Client: The target is uracil-DNA glycosylase from Mycoplasmopsis cynos: MLIVLAFSTGHIKTPASLKNIFIELKKDYPNVKIGTNSLLGWAKQKILLLNSVFTVVMNQPNSHRKIGWEEFVKSIIIEIIKANENVLILTLGNQANYVLNQVLKVAKLDPKNIFKLSHPSPLGYRHSFKDSHIFKTINNRLSELKIPEIDWNL

My starting nanobody is: EVQLQASGGGLVQAGGSLRLSCAASGRTFEDPIMAWFRQAPGKEREFVTAIIVRYGITSYTDSVKGRFTISRDNAKNTVYLEMNSLKPEDTAVYYCATIAGVAGSSGQVLGVEAYWGQGTQVTVSS

Co-folded model of the target and the binder:
């Protein structure tokens, strides 16, 4: 079974980041339906969205505690790669790419399955996320692997 | 809102075993990542183990590999942590978490935020 794993250096949930994601999606698929800001329709199609860094614990007092999030992210990605050699991984931003590079020291993945882009936030969007055609690129790679393409409709 | 209830902690001698449970209720996620973290006195909270429920993929921190096993009961929305060969170093408050994975209730939080339960104390005496 194939898992498309995408993760970023920050939240992609912000309205500005989602706007940029949907702009680029429409460039790849002009007829795509985007009826919601919820990414549940993508999540149901084996897309796992993770932040590489998370220092705030929900429903906890504000604290400077480390919560082991980076170790969690590395450990789970390593096991995903071991379980599925055809997983596609998209990193969004430099910190996500740094984390993936540490994972790749322990787990091997075909470089053709790795995609590295800037974060879609306003600060990072224009570096490499804009005009990336990432949604078509992912589906083209899935087709090369003879795996069903992702339906990007929401 | 999702609510998590961790239970099964207690006092045990070194070399002993415990089984922790984490029951999810309220608004649940379709395909969450469920995880256990722990916090020893005076230390930072640390990752222990996780399961990607949809795929049955598990991960463990090195210090617990071979001794701890995470599992899930789909019928009860419950995740278990079987802890064997316990050491005094395992003494901690154990927290379960659900990470809004592939099926989060909001697109803004899919796979990027955690909901935490109250912890359960595990004490391993020498």
């Amino acid at each position: 079974m194939l898992i498309v794993l995408a993760f970023s250096t920050g939240h992609i949930k912000t309205p500005a980041s989602l706007k940029n994601i949907f702009i680029e999606l429409k460039k790849d698929y002009p007829n795509v339906k985007i009826g919601t800001n919820s990414l549940l329709g993508w999540a149901k199609q084996k897309i796992l969205l993770l932040n590489s860094v998370f220092t705030v614990v929900m429903n906890q007092p504000n604290s400077h505690r480390k919560i082991g999030w980076e170790e969690f992210v590395k450990s789970i990605i390593i096991e995903i790669i071991k379980a599925n050699e055809n997983v596609l991984i998209l990193t969004l931003g430099n910190q996500a790419n740094y984390v993936l590079n540490q994972v790749l020291k322990v787990a091997k993945l075909d470089p053709k399955n790795i995609f590295k882009l800037s974060h879609p936030s306003p600060l990072g969007y224009r570096h490499s996320f804009k005009d990336s055609h990432i949604f078509k690129t992912i589906n083209n790679r899935l087709s090369e692997l003879k795996i069903p393409e992702i339906d990007w409709n929401l | 809102e999702v609510q998590l209830q961790a239970s099964g902690g207690g006092l045990v001698q070194a070399g002993g075993s415990l089984r922790l449970s984490c029951a999810a209720s309220g608004r649940t996620f379709e395909d969450p990542i469920m995880a256990w973290f722990r916090q020893a006195p005076g230390k930072e909270r640390e990752f222990v183990t996780a399961i990607i429920v949809r795929y049955g993929i598990t991960s463990y921190t090195d210090s617990v590999k071979g001794r701890f096993t995470i599992s899930r009961d789909n019928a009860k929305n419950t995740v278990y942590l079987e802890m064997n060969s316990l050491k005094p170093e395992d003494t901690a408050v154990y927290y379960c978490a659900t990470i809004a994975g592939v099926a989060g209730s909001s697109g803004q939080v899919l796979g990027v935020e955690a909901y935490w339960g109250q912890g359960t104390q595990v004490t391993v005496s020498s």

Where does it sit?

Consultant: Its framework and CDR2 lie along the target helix bearing F72, S75 and I76, with CDR2 also reaching the target's N-terminus. CDR3 meets target L39, A43 and W69. All structures and outcomes here are computed, with no experimental test. Numbering is sequential along each chain; replacements are in the binder, and the residues they touch are the target's.

Client: Y55 in CDR2 rests against M1, I3 and K46. What does Y55R do?

Consultant: It is predicted to be very damaging. The binder shifts, and arginine keeps only M1. Its positive charge probably sits poorly near target K46.

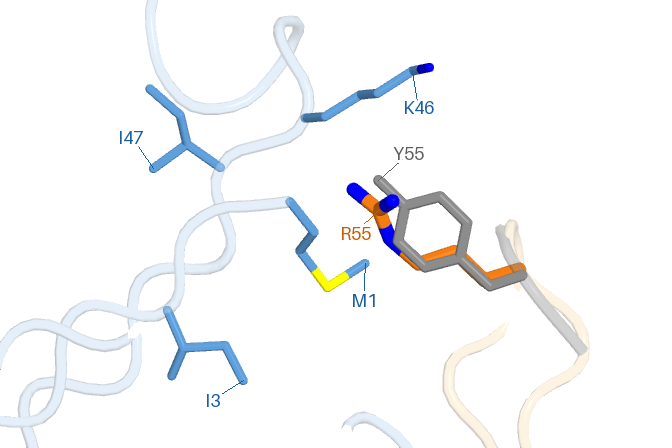
Y55R beside target M1, I3 and K46, with the old side chain gray, the new orange and target residues blue. In every panel, a dashed line is a polar contact in that particular model; the text counts only contacts that most of the models share.

Client: What about V102L with L110P, in CDR3? V102 touches A43, and L110 touches L39 and A43.

Consultant: The predicted effect is positive, making this mutant the best design so far. In a shifted pose, L102 contacts L39, A43 and L49, and its backbone hydrogen-bonds to K13. P110 has no lasting contact. The longer leucine may take over this hydrophobic patch, though neither replacement is isolated.

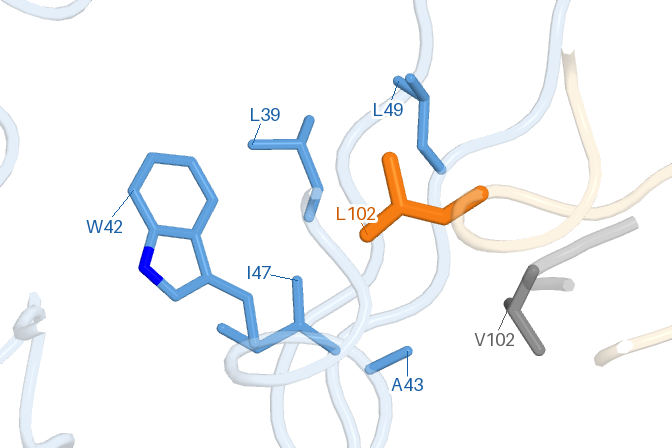
V102L with target L39, W42, A43, I47 and L49.

Client: On that design, what about T58L, P110S, E113Y and Y115W? T58 grazes E79, E113 V56 and Y115 N59, while P110 is free.

Consultant: They are predicted to be strongly damaging. Neither new aromatic finds a steady partner, and binder L102 loses its hydrogen bond. CDR3 may be disturbed, but no single cause stands out.

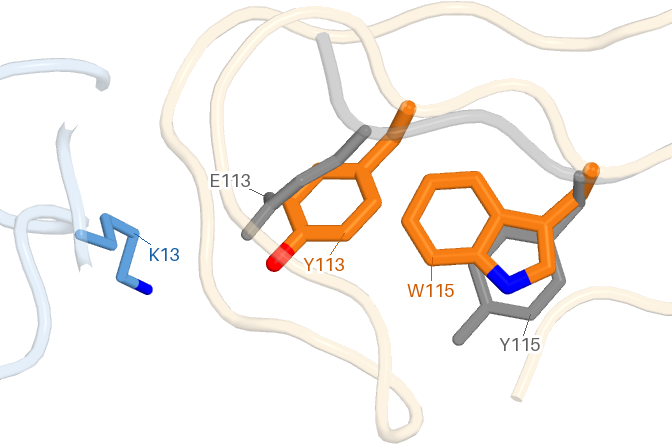
E113Y and Y115W with target K13.

Client: And G107L, where the CDR3 glycine has no stable contact?

Consultant: It is predicted to be tolerated, without gain, so it is not kept. Leucine finds no partner either, suggesting it stays outside the interface.

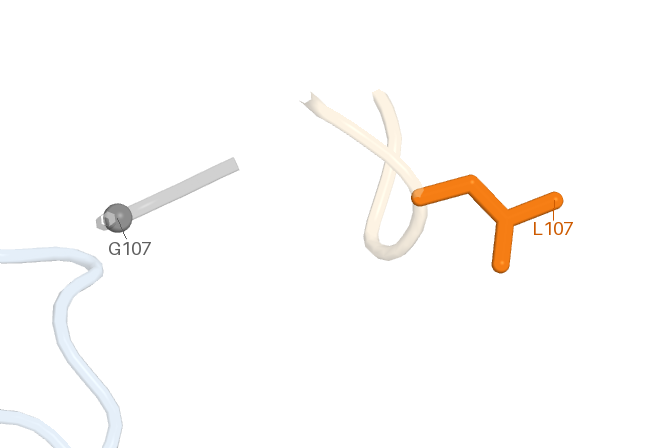
G107L, with no target residue close enough to draw.

Client: Suppose I combine I33V, I57T, L102G and Y115N. I33 touches F72, I57 meets E79 and I80, L102 holds its patch, and Y115 skims N59.

Consultant: The predicted effect is sharply negative. The pose moves, G102 only brushes L40 and A43, and T57 loses I80. Stripping hydrophobic side chains plausibly explains it.

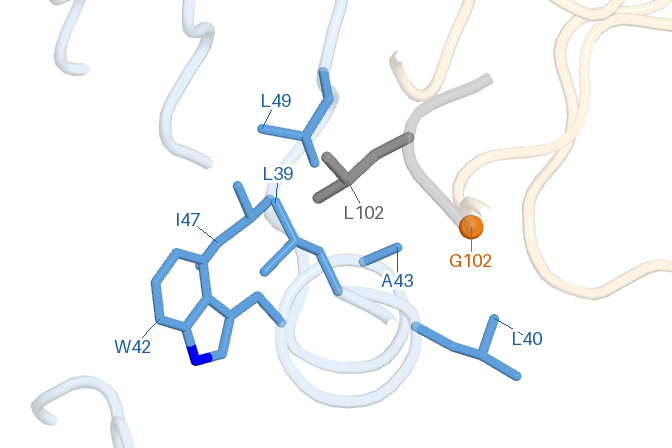
L102G with target L39, A43 and L49.

Client: How about I52Y, R54K, L102F and G111S? I52 contacts L48, I76 and I80, and L102 its patch. R54 brushes L40, A43 and K44, and G111 brushes H11 and V56.

Consultant: This mutant is predicted to be severely damaging, and adopts a different pose. Y52 keeps only I76, while F102 moves to K46, I47 and L48. The rings may be too bulky for the original fit.

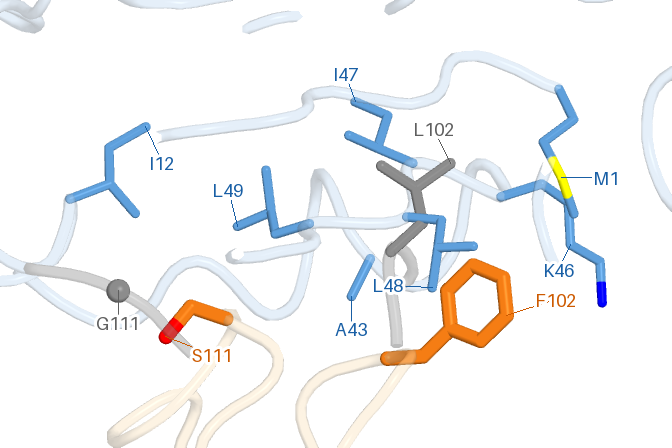
L102F and G111S with target K46, I47, L48 and L49.

Client: Take R54H, Y55F, A103L and S105K. Y55 now touches L2 and K46 and hydrogen-bonds to A43's backbone. A103 touches L40, while R54 and S105 make only glancing contacts.

Consultant: A large negative effect is predicted. The binder shifts, H54 and K105 lack partners, and L103 adds A43. F55 has no hydroxyl for the hydrogen bond, which may contribute.

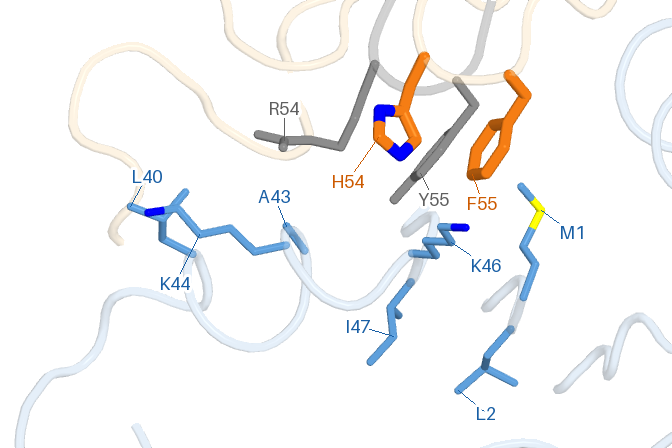
Y55F and R54H with target M1, L2, A43 and K46.

Client: What of A103G with G107A? A103 leans on L40, and G107 is free.

Consultant: The predicted effect is neutral, and the pair is left behind. G103 only skims the target, A107 reaches K13, and binder L102 loses its hydrogen bond. Either these contacts are minor or the changes offset each other.

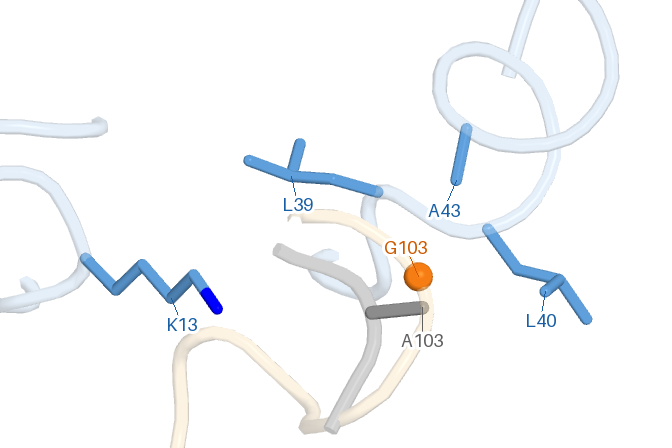
A103G with target K13, L39, L40 and A43.

Client: S59 in CDR2 hydrogen-bonds to S75's backbone and lies against S75, I76 and E79. V112 grazes V56. What about S59N with V112G?

Consultant: The pair is predicted to be damaging. N59 still hydrogen-bonds to S75, but no longer to its backbone, and binder F47 loses E71. Asparagine may fit the helix less closely.

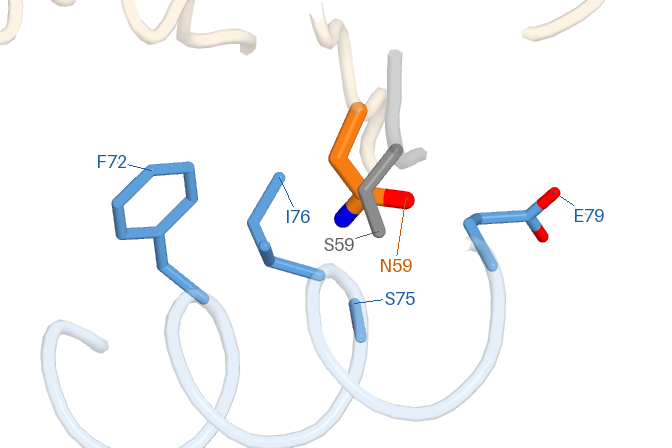
S59N with target F72, S75, I76 and E79.

Client: And S59W alone, replacing that same serine against the helix?

Consultant: The predicted effect is heavily negative. Tryptophan touches F72 and hydrogen-bonds to S75, but the backbone bond goes and the pose shifts. There is probably too little room.

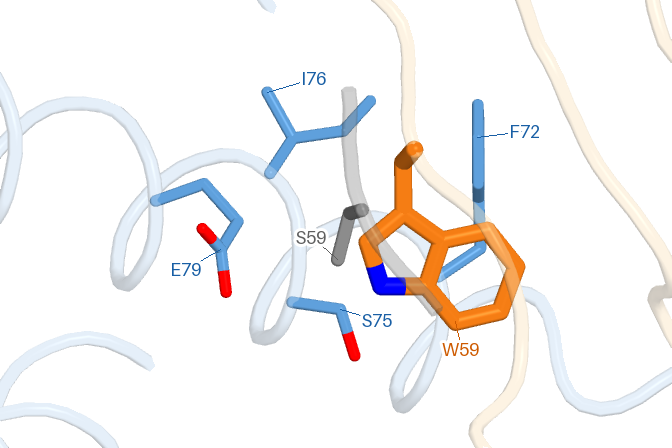
S59W with target F72, S75, I76 and E79.

Client: What if S59I and A103Q replace the residues facing S75 and L40?

Consultant: That is predicted to be damaging. I59 touches I76 and E79, but its side chain cannot hydrogen-bond, and Q103 leaves L40. Binder F37 and I57 also lose contacts, suggesting a looser seat on the helix.

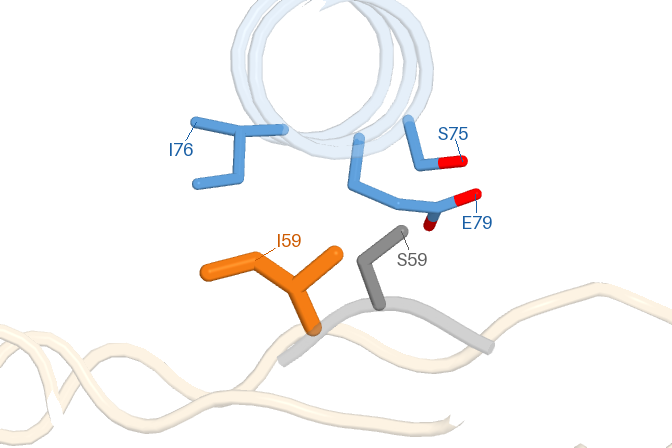
S59I with target S75, I76 and E79.

Client: G111 in CDR3 just brushes H11 and V56. How does G111R fare?

Consultant: It is predicted to be tolerated, with no real change, and is not carried forward. Arginine has no steady contact and presumably faces solvent.

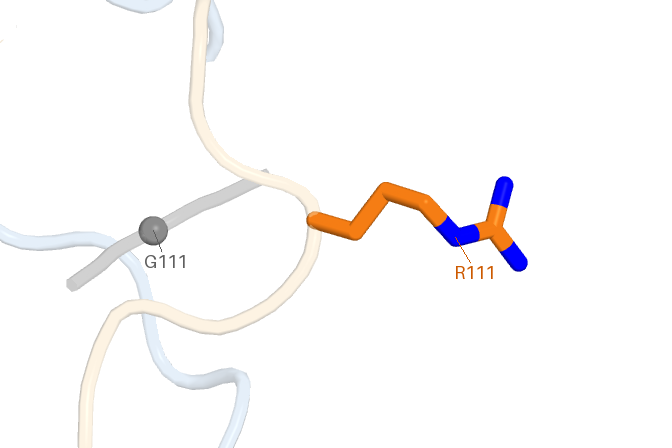
G111R, with no target residue near enough to show.

Client: What about S59N by itself, in place of the serine bonded to S75?

Consultant: Alone, it is predicted to be highly damaging. N59 retains only E79, while binder F37 loses I67 and F47 loses E71. Serine's small size and backbone bond both appear to matter. The contacts do not clearly explain why adding V112G softens the loss.

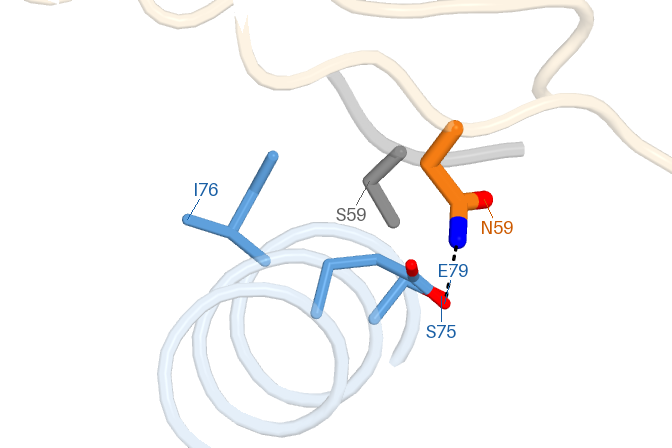
S59N with target S75, I76 and E79.

Client: And Y55E, where tyrosine touches L2 and K46 and bonds to A43's backbone?

Consultant: It is predicted to be advantageous, and becomes the best design so far. Glutamate forms a salt bridge with K46 and hydrogen-bonds to the backbones of M1 and L2. Given arginine's result, this corner seems to prefer negative charge.

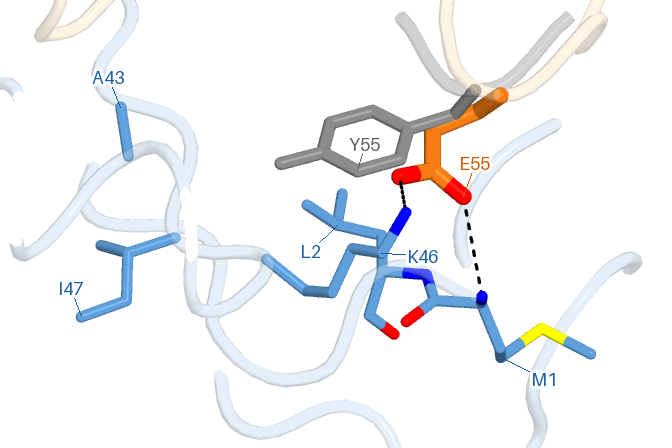
Y55E with target M1, L2 and K46.

Client: From there, consider I52P, T58G, E113D and A114P. I52 touches I76 and I80, and T58 grazes E79. E113 now hydrogen-bonds to N51 and, like A114, touches W69.

Consultant: The predicted effect is strongly negative. The pose shifts, P52 loses I80, D113 loses N51 and W69, and binder E55 lets go of L2. Two prolines and a glycine may distort the loops.

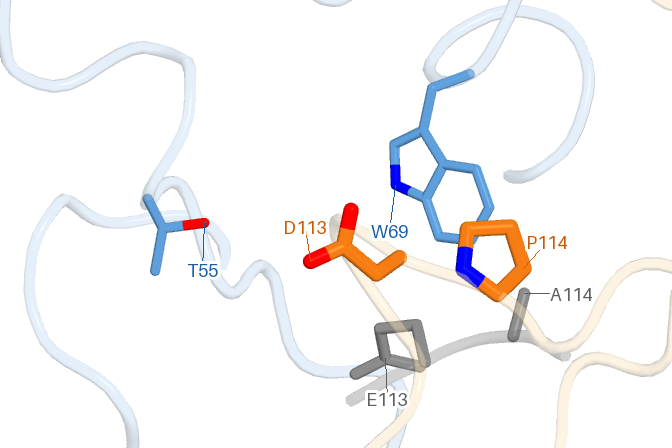
E113D and A114P with target T55 and W69.

Client: What about I52V, T58I, S106T and E113D? S106 is free, and the others have the contacts just described.

Consultant: Together they are predicted to be advantageous, giving a new best design so far. V52 keeps I76 and I80, and binder L102 adds W42. Yet D113 loses N51 and binder E55 its salt bridge, so those bonds seem dispensable here. The contacts leave the gain largely unexplained.

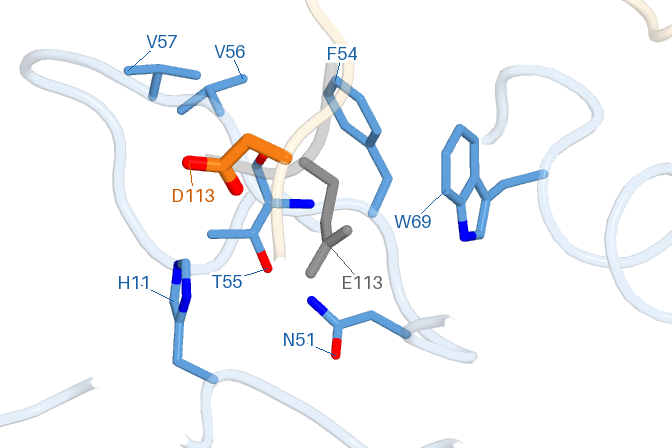
E113D with target H11, N51 and W69.

Client: On that mutant, what about I57T, I58L, I99L and G111R? I57 contacts E79, I80 and A83, I58 skims E79, I99 rests on W69 and F72, and G111 is free.

Consultant: They are predicted to be very damaging. The binder shifts, T57 loses its contacts, L99 trades W69 for L50 and V73, and binder F37 leaves I67 and G68. Losing the isoleucines at 57 and 99 may unseat it.

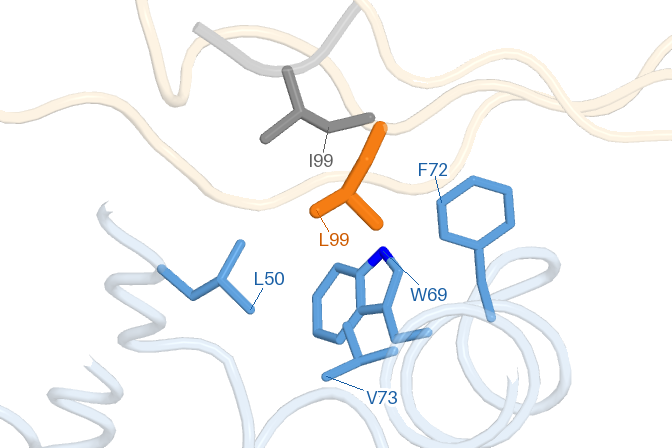
I99L with target L50, W69, F72 and V73.

Client: Which design comes out best overall?

Consultant: The one carrying I52V, Y55E, T58I, V102L, S106T, L110P and E113D. It is predicted to be far better than the start, with a confidently modelled interface: EVQLQASGGGLVQAGGSLRLSCAASGRTFEDPIMAWFRQAPGKEREFVTAIVVREGIISYTDSVKGRFTISRDNAKNTVYLEMNSLKPEDTAVYYCATIAGLAGSTGQVPGVDAYWGQGTQVTVSS

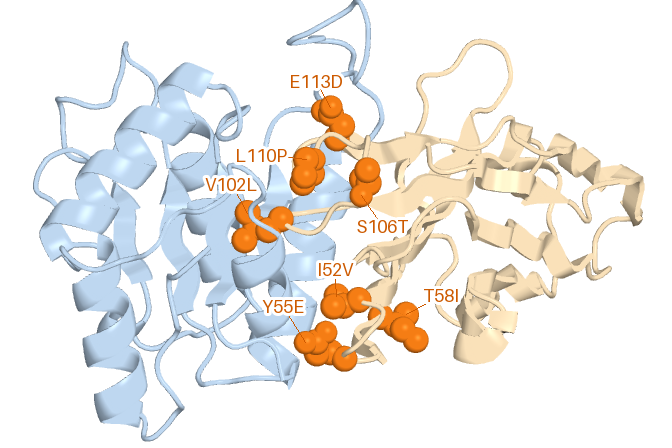
The final complex, with the target pale blue, the binder pale orange and side chains differing from the start as orange spheres.

Client: So what does this target want?

Consultant: The predictions favor hydrophobic cover from target I67 to I80, supplied by binder I33, F37, F47, V52, I57 and I99, with A114 and W116 beside target F54. They favor serine at binder 59, bonded to target S75's backbone, glutamate at 55 by the target's N-terminus, and leucine at 102 against target L39, W42, A43, I47 and L49. Binder positions 107 and 111 accept larger side chains without benefit.

They disfavor arginine at 55 and larger residues at 59. Less certainly, because these come in combinations, they disfavor tyrosine or proline at 52, threonine at 57, and glycine or phenylalanine at 102.